Designing a minibinder against a Sphingobacteriaceae dehydrogenase-domain protein

A tyrosine on a helix, beside an exposed strand, is the landmark of this site. The target is a D-isomer specific 2-hydroxyacid dehydrogenase catalytic domain-containing protein from Sphingobacteriaceae, possibly one domain of it, and the binder has 83 residues. All structures and binding outcomes here are computed, not measured.

Target sequence: MKATAYSINVDEKEHLVRSNAKTHDLTLISNALNASTLPYCAGKTVIIISGTDVLDKSLLISLKQMGVKHVITRSKSTAHIDLASAAELGIKVANNPSNDQSIENTAKQTIHNLDLWEAGRCVGRACCCHDCISTNKHDTEEI

Starting binder: QPSPDSVTVRVRDGKAAIFDPNGNPSELEEVSPEKVIAVVEEILAREDLSPEKKARILRKAARDLSGVDYNSNVEFIFDFNLQ

The two are predicted to dock like this:
């Protein structure tokens, strides 16, 4: 998978690099996702965000136009994402469902979501694709 | 590369590209936090910013660059907004 991760702090970088283990084409940016930082996901099919990165309809339209097909939020909550607009645009969303929201476990869960999508699986509440229906999954699987 | 409102740093595989607000690159074949900060400082010297603003940007750059694995195949991006 080709992914850009936004709102990455200094402490998260090491855990994401280690968990990725040279598997995915991963770009890490410290800045939040907004209209001015959106171009940093050019050529990627996945964006990875924090619970503080708001994805409204306007931003989701722009992401779709750039070729983004997948969103991962590192948070358990998806309240910051317009899931109805994501579903309408065909953008699949995955969360971090774990009760362990530590930086290390969050990094592992994030890479696990990338692994699942690379294997042709759909996970997340906004996923309305045929694969999600056939697996009876509407939320991201916990490790 | 992003807009004229930022200095942008991209790091991968022990190399860096540093873009001024006009999009002009400065390339480092052997990256270190000190070398990146020196290029950022040189770019800021050409900008119409207060000394206090320049100092805040340089302190943020020093903090953000301190934990980076410069030899990783993971790309790291830093966007220092001048507004």
């Amino acid at each position: 998978m080709k992914a850009t991760a936004y709102s990455i702090n200094v402490d998260e970088k090491e855990h994401l690099v280690r968990s990725n283990a040279k598997t995915h084409d991963l770009t890490l940016i410290s800045n939040a996702l907004n209209a001015s930082t959106l171009p940093y996901c050019a050529g990627k099919t996945v964006i990875i965000i924090s619970g503080t990165d708001v994805l409204d309809k306007s931003l989701l339209i722009s992401l779709k136009q750039m070729g983004v097909k997948h969103v991962i939020t590192r948070s358990k909550s998806t309240a910051h994402i317009d899931l109805a607009s994501a579903a309408e645009l065909g953008i699949k969303v995955a969360n971090n469902p774990s009760n362990d929201q530590s930086i290390e476990n969050t990094a592992k869960q994030t890479i696990h979501n990338l692994d699942l999508w690379e294997a042709g699986r759909c996970v997340g509440r906004a996923c309305c694709c045929h694969d999600c229906i056939s697996t009876n999954k509407h939320d991201t699987e916990e490790i | 590369q992003p807009s004229p409102d930022s200095v942008t740093v991209r790091v991968r595989d022990g190399k860096a590209a540093i873009f001024d607000p006009n999009g002009n690159p400065s390339e480092l074949e052997e990256v270190s936090p000190e070398k990146v900060i020196a290029v950022v400082e040189e770019i800021l010297a050409r900008e119409d910013l207060s000394p206090e603003k320049k100092a805040r940007i340089l302190r943020k750059a020093a903090r953000d660059l301190s934990g980076v694995d410069y030899n990783s195949n993971v790309e790291f991006i830093f966007d220092f907004n001048l507004q």

The binder's fourth strand pairs with the target's Leu26 and Leu28, and its side chains reach the target's Tyr40 on one side and Lys13 and Val17 on the other. Each mutant is made from, and compared with, the best design so far.

1. The mutant V11I, E75R scores below the starting design. Binder residue 11 makes no steady contact in either form. On the pairing strand, Arg75 keeps the backbone bonds but loses glutamate's hydrogen bond to the target's Thr27. It forms a salt bridge with the target's Asp25, which the binder's Arg12 gives up, and brings positive charge near the target's Lys44. The pose shifts, and neither substitution can be blamed separately.

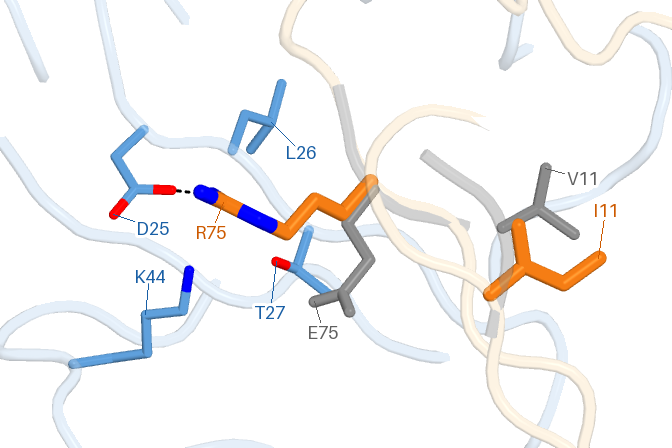
E75R and V11I with target Asp25, Leu26, Thr27 and Lys44; in close-ups, old side chains are gray, new ones orange and target residues blue. Each close-up shows one of several predicted models, with close polar atoms joined by dashes; the text follows the consensus of the predictions, so the two can differ.

2. R12V leaves the score about level. On the binder's first strand, Arg12 forms a salt bridge with the target's Asp25 but also lies near its Lys44, whereas valine makes no steady contact. Losing an attraction and a repulsion together may roughly cancel out. Arginine stays.

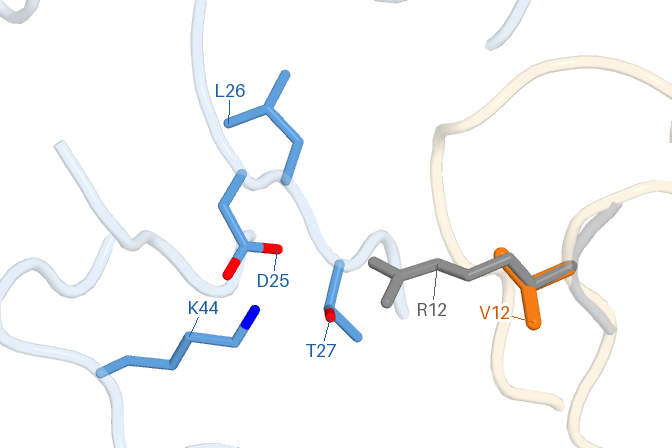
R12V with target Asp25, Leu26, Thr27 and Lys44.

3. A45S makes no appreciable difference to the score. Neither side chain at this position in the binder's first helix engages the target, and alanine is retained.

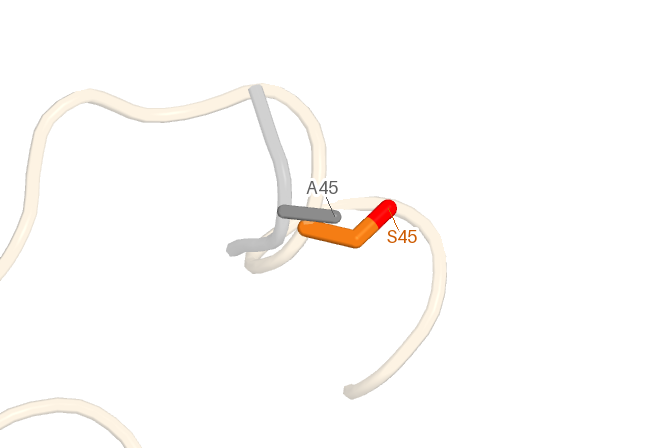
A45S, with no target residue near enough to draw.

4. The mutant R12K, D64P is expected to be a much weaker binder. Lys12 lacks the salt bridge to the target's Asp25. In the binder's second helix, Pro64 only grazes the target's Val10 and Lys13, losing aspartate's backbone hydrogen bond to Lys13. Since valine is tolerated at 12, the likelier culprit is proline, which tends to distort helices.

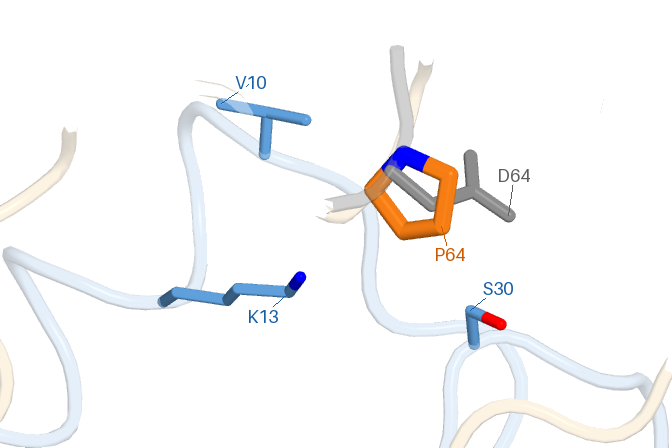
D64P with target Val10, Lys13 and Ser30.

5. Together, P2V and E75H score far below the starting design. Binder residue 2, in a loop, has no steady contact before or after. His75 preserves strand pairing and rests on the target's Thr27, but no longer hydrogen-bonds to it. The binder's Phe76 also leaves the target's Val17, and new bonds from its Lys60 and Arg63 evidently do not compensate.

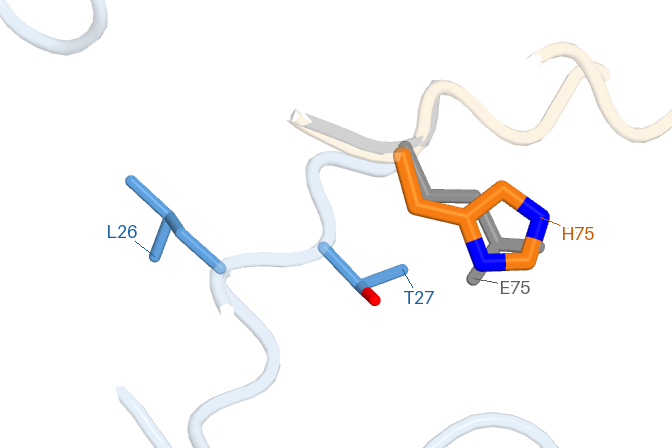
E75H with target Leu26 and Thr27.

6. With E75H and D79E, the mutant is inferior by the score. His75 again lacks the hydrogen bond to the target's Thr27. Farther along the strand, the longer Glu79 keeps its bonds to the target's Asn31 and Tyr40 but stops lying against the ring. The binder's Thr8 also loses Tyr40, while its Arg10 moves onto it. Either substitution could contribute.

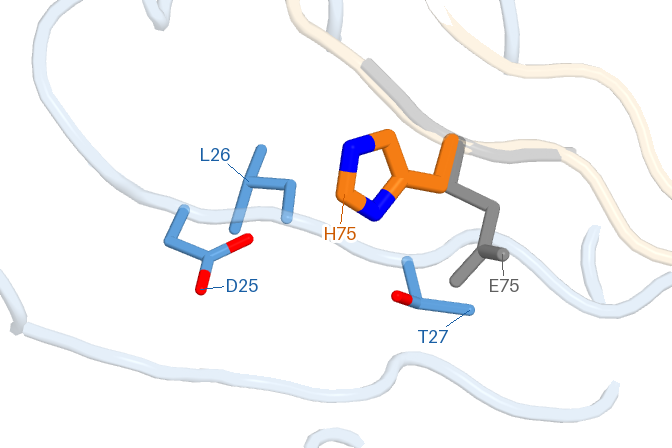
E75H with target Asp25, Leu26 and Thr27.

7. The pair R12E, D69Q scores far below the starting design. Glu12 cannot form arginine's salt bridge with the target's Asp25 and might be repelled by it. Gln69, in a binder loop, newly reaches the target's Val17, but the pose shifts: the binder's Phe76 loses Val17 and its Asp79 loses the target's Asn31. The added contact may come at the expense of established ones.

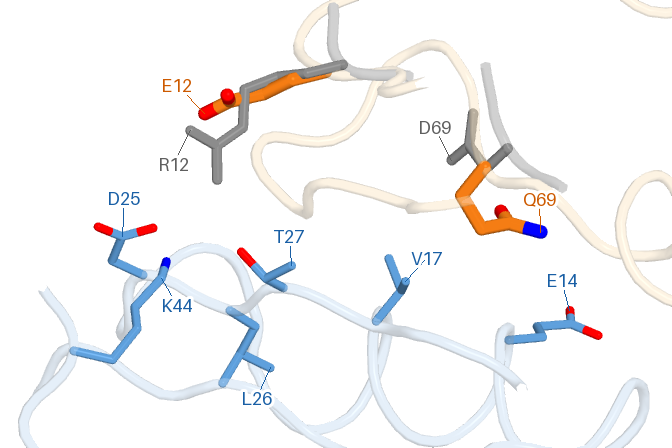
R12E and D69Q with target Glu14, Val17, Asp25, Leu26, Thr27 and Lys44.

8. F78Q scores on a par with the starting design. On the pairing strand, Phe78 only brushes the target's Lys13, Ser30 and Asn31, while glutamine hydrogen-bonds to Ser30. The bond brings no clear gain, perhaps because water serves the serine equally well. Phenylalanine remains.

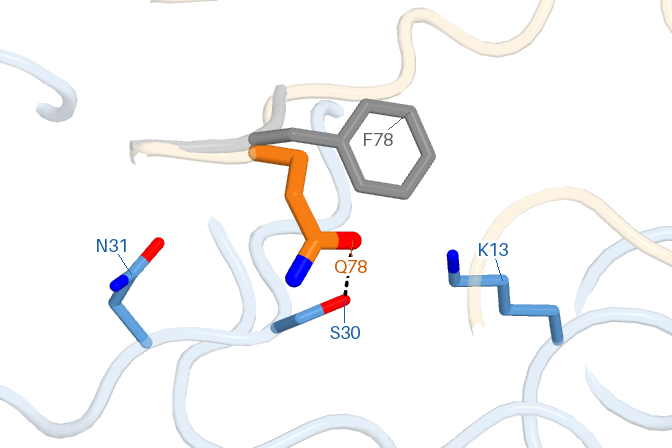
F78Q with target Lys13, Ser30 and Asn31.

9. I77Y is far inferior by the score. The binder's Ile77 pairs through its backbone with the target's Leu28 and nestles against Thr27, Ile29 and Tyr40. With tyrosine, no reliable pose is predicted. The space probably suits a compact branched side chain and cannot accommodate a long aromatic one.

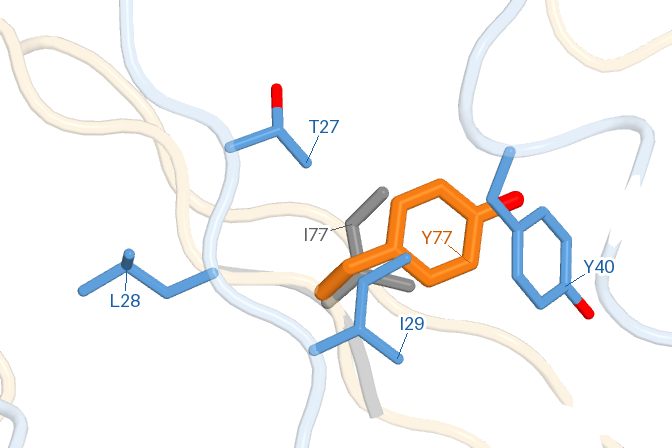
I77Y with target Thr27, Leu28, Ile29 and Tyr40.

10. E75I is expected to make a far weaker binder. Glutamate's backbone pairing and its hydrogen bond to the target's Thr27 give way to an uncertain pose. Isoleucine generally favors strands, so this single substitution suggests that the position needs glutamate's polar, acidic tip more than a good strand former.

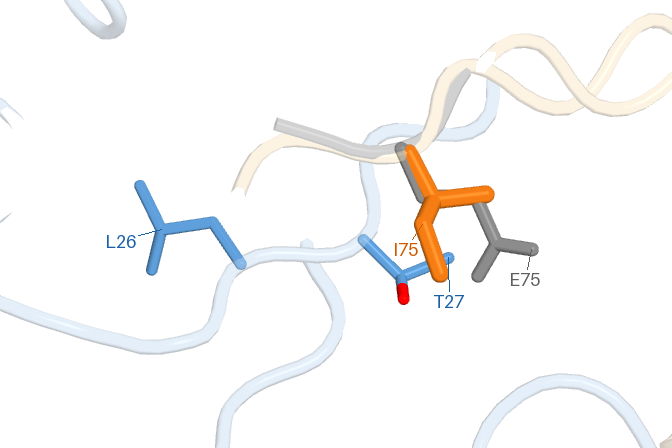
E75I with target Leu26 and Thr27.

11. The mutant V68I, D79P scores far above the starting design. In a binder loop, Val68 lies against the target's Lys13, whereas Ile68 meets Val17, a better hydrophobic match. Pro79 trades aspartate's hydrogen bonds to the target's Asn31 and Tyr40 for packing against Ile29 and Tyr40. The pose shifts: the binder's Ser3 replaces Thr8 at the tyrosine, its Asp64 settles against Lys13, and its Asp13 forms a salt bridge with the target's Lys22. Better nonpolar fit is a plausible cause, though the credit cannot be divided. Both substitutions are carried forward.

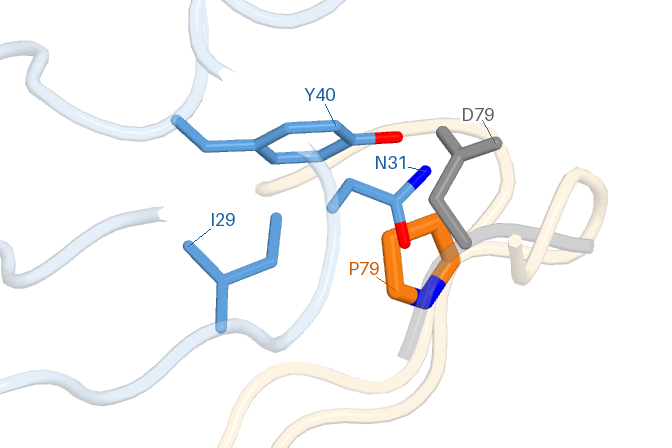
D79P with target Ile29, Asn31 and Tyr40.

12. Adding V40A gives a design that is superior by the score. The binder's residue 40, in its first helix, has no steady target contact as valine or alanine, and the binder's Ser72 loses its packing against the target's Ala21. The contacts do not explain the gain, although alanine's preference for helices may help. This becomes the best design so far.

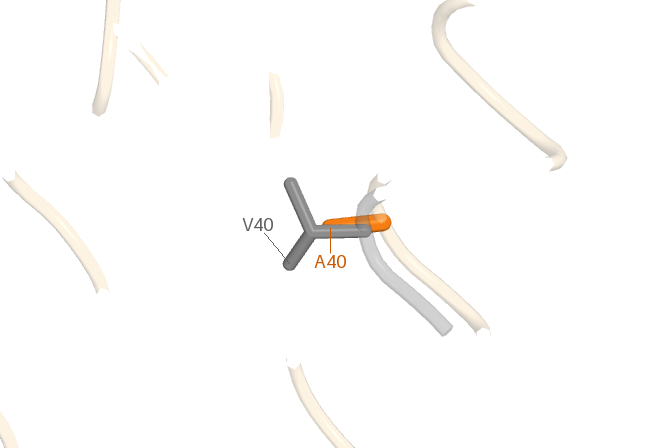
V40A, with no target residue near enough to draw.

13. Combining P4I with D64N scores far below the best design so far. In the binder's opening loop, Pro4 makes a backbone hydrogen bond to the target's Tyr40, which Ile4 lacks. Asp64 by now has a salt bridge with the target's Lys13, and neutral asparagine substitutes a backbone hydrogen bond. The binder's Ser3 also leaves Tyr40, and its tail loses contacts with the target's Asn31. Either substitution might be responsible.

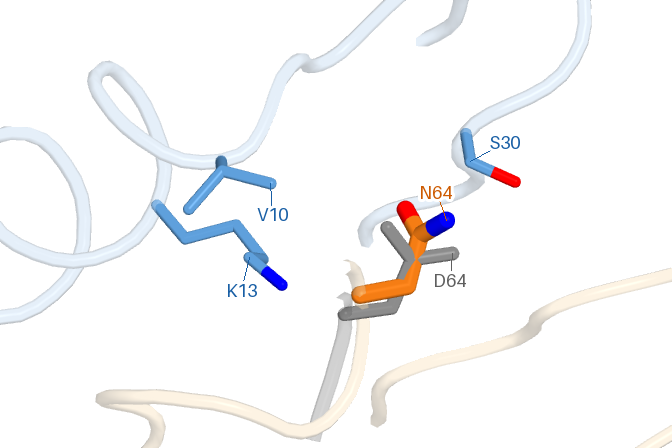
D64N with target Val10, Lys13 and Ser30, the old binder laid onto the new pose.

14. A much weaker binder is expected from R63F, E75V. Arg63, in the binder's second helix, rests on the target's Val10, and Glu75 bonds to the target's Thr27, but the mutant cannot be placed with confidence. Valine resembles the isoleucine of mutant 10, which points toward position 75 without clearing Phe63.

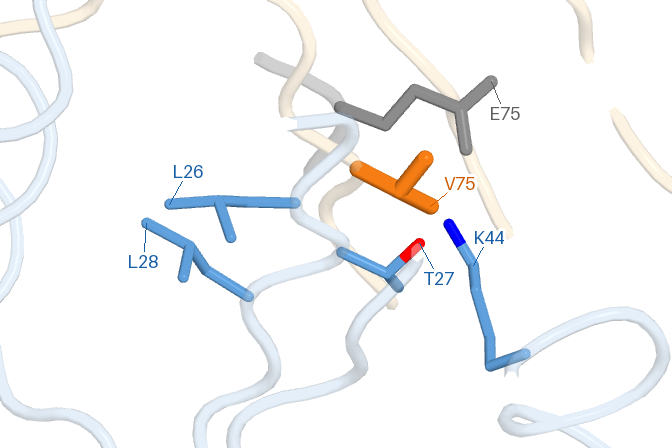
E75V with target Leu26, Thr27, Leu28 and Lys44.

15. F76M is far inferior by the score. From the pairing strand, the binder's Phe76 presses against the target's Lys13 and Leu28, which methionine scarcely reaches. The binder's Asn81 and Gln83 also lose contacts with the target's Asn31. A broad, rigid ring seems to fill this space better than a flexible chain.

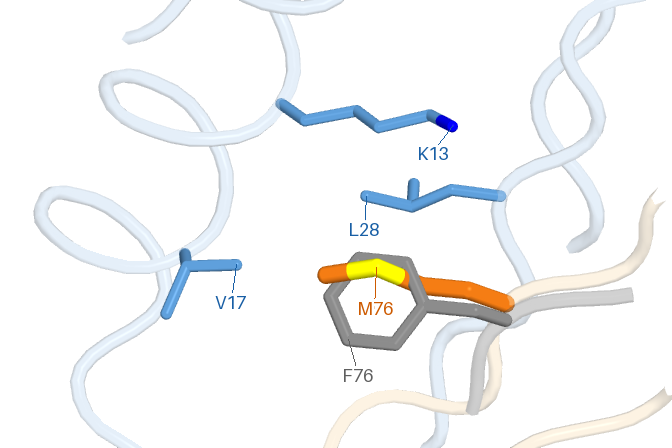
F76M with target Lys13, Val17 and Leu28.

16. A45S, now in the newer background, again leaves the score essentially unchanged. The helix position still makes no steady contact, and although the binder's Pro79 gains packing against the target's Asn31, serine is not adopted.

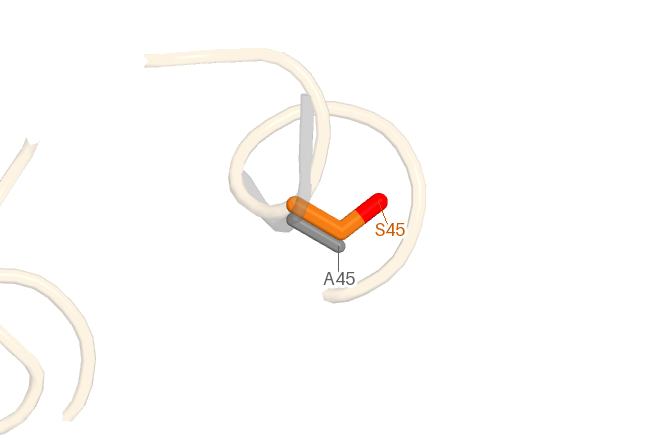
A45S, with no target residue within drawing range.

17. The mutant D13E, S72E scores far below the best design so far. In the binder's loops, Asp13 now only grazes the target's Lys22, and Ser72 lightly touches its Val17, Ala21 and Lys22. Glu13 makes no steady contact, while Glu72 lies on Val17. The pose shifts and the binder's Asn73 loses its backbone bond with Ala21. A charge against a hydrophobic residue may be costly, but the pairing leaves this unproven.

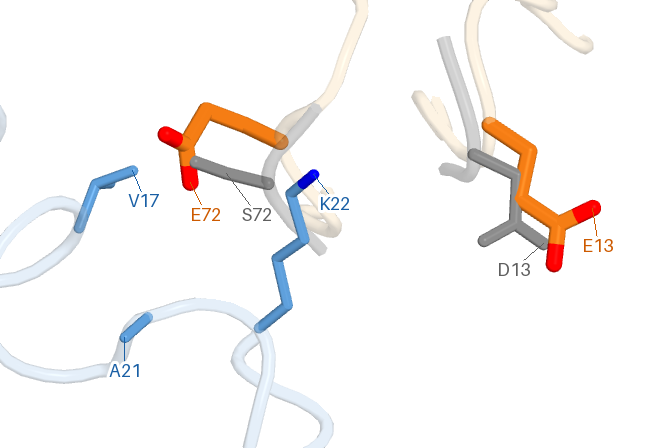
S72E and D13E with target Val17, Ala21 and Lys22.

18. R63K scores about the same as the best design so far. Both side chains rest on the target's Val10, presumably through their similar hydrocarbon stems. Added packing by the binder's Ser72 and Pro79 brings no clear advantage, and arginine is kept.

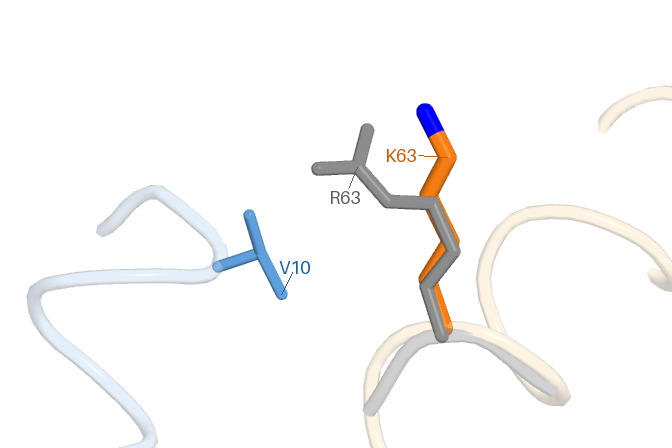
R63K with target Val10.

The best design overall is mutant 12, carrying V40A, V68I and D79P. It scores far above the start, and its interface is predicted with confidence.

Final binder: QPSPDSVTVRVRDGKAAIFDPNGNPSELEEVSPEKVIAVAEEILAREDLSPEKKARILRKAARDLSGIDYNSNVEFIFPFNLQ

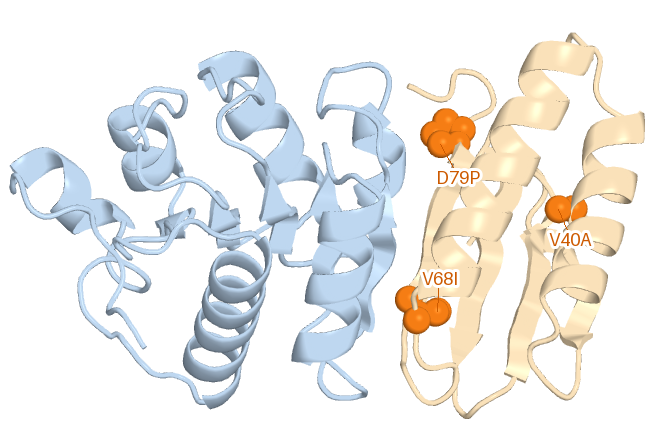
The final complex, with the target pale blue, the binder pale orange and side chains that differ from the start as orange spheres.

The predictions favor a binder strand paired with the target's Leu26 and Leu28 and carrying three particular side chains: glutamate at 75 to hydrogen-bond with Thr27, phenylalanine at 76 against Lys13 and Leu28, and compact isoleucine at 77 among Thr27, Ile29 and Tyr40. Around this core they favor, as a pair, binder Ile68 on the target's Val17 and Pro79 on its Ile29 and Tyr40, along with alanine at binder position 40, away from the interface. Binder Asp64, facing the target's Lys13, and Pro4, beside its Tyr40, seem worth keeping, though neither is tested alone.

Binder positions 12, 45, 63 and 78 tolerate some change. The predictions argue against hydrophobic replacements at 75, a bulky ring at 77 and a flexible chain at 76, and less certainly against arginine or histidine at 75, proline at 64 and glutamate at 12 or 72.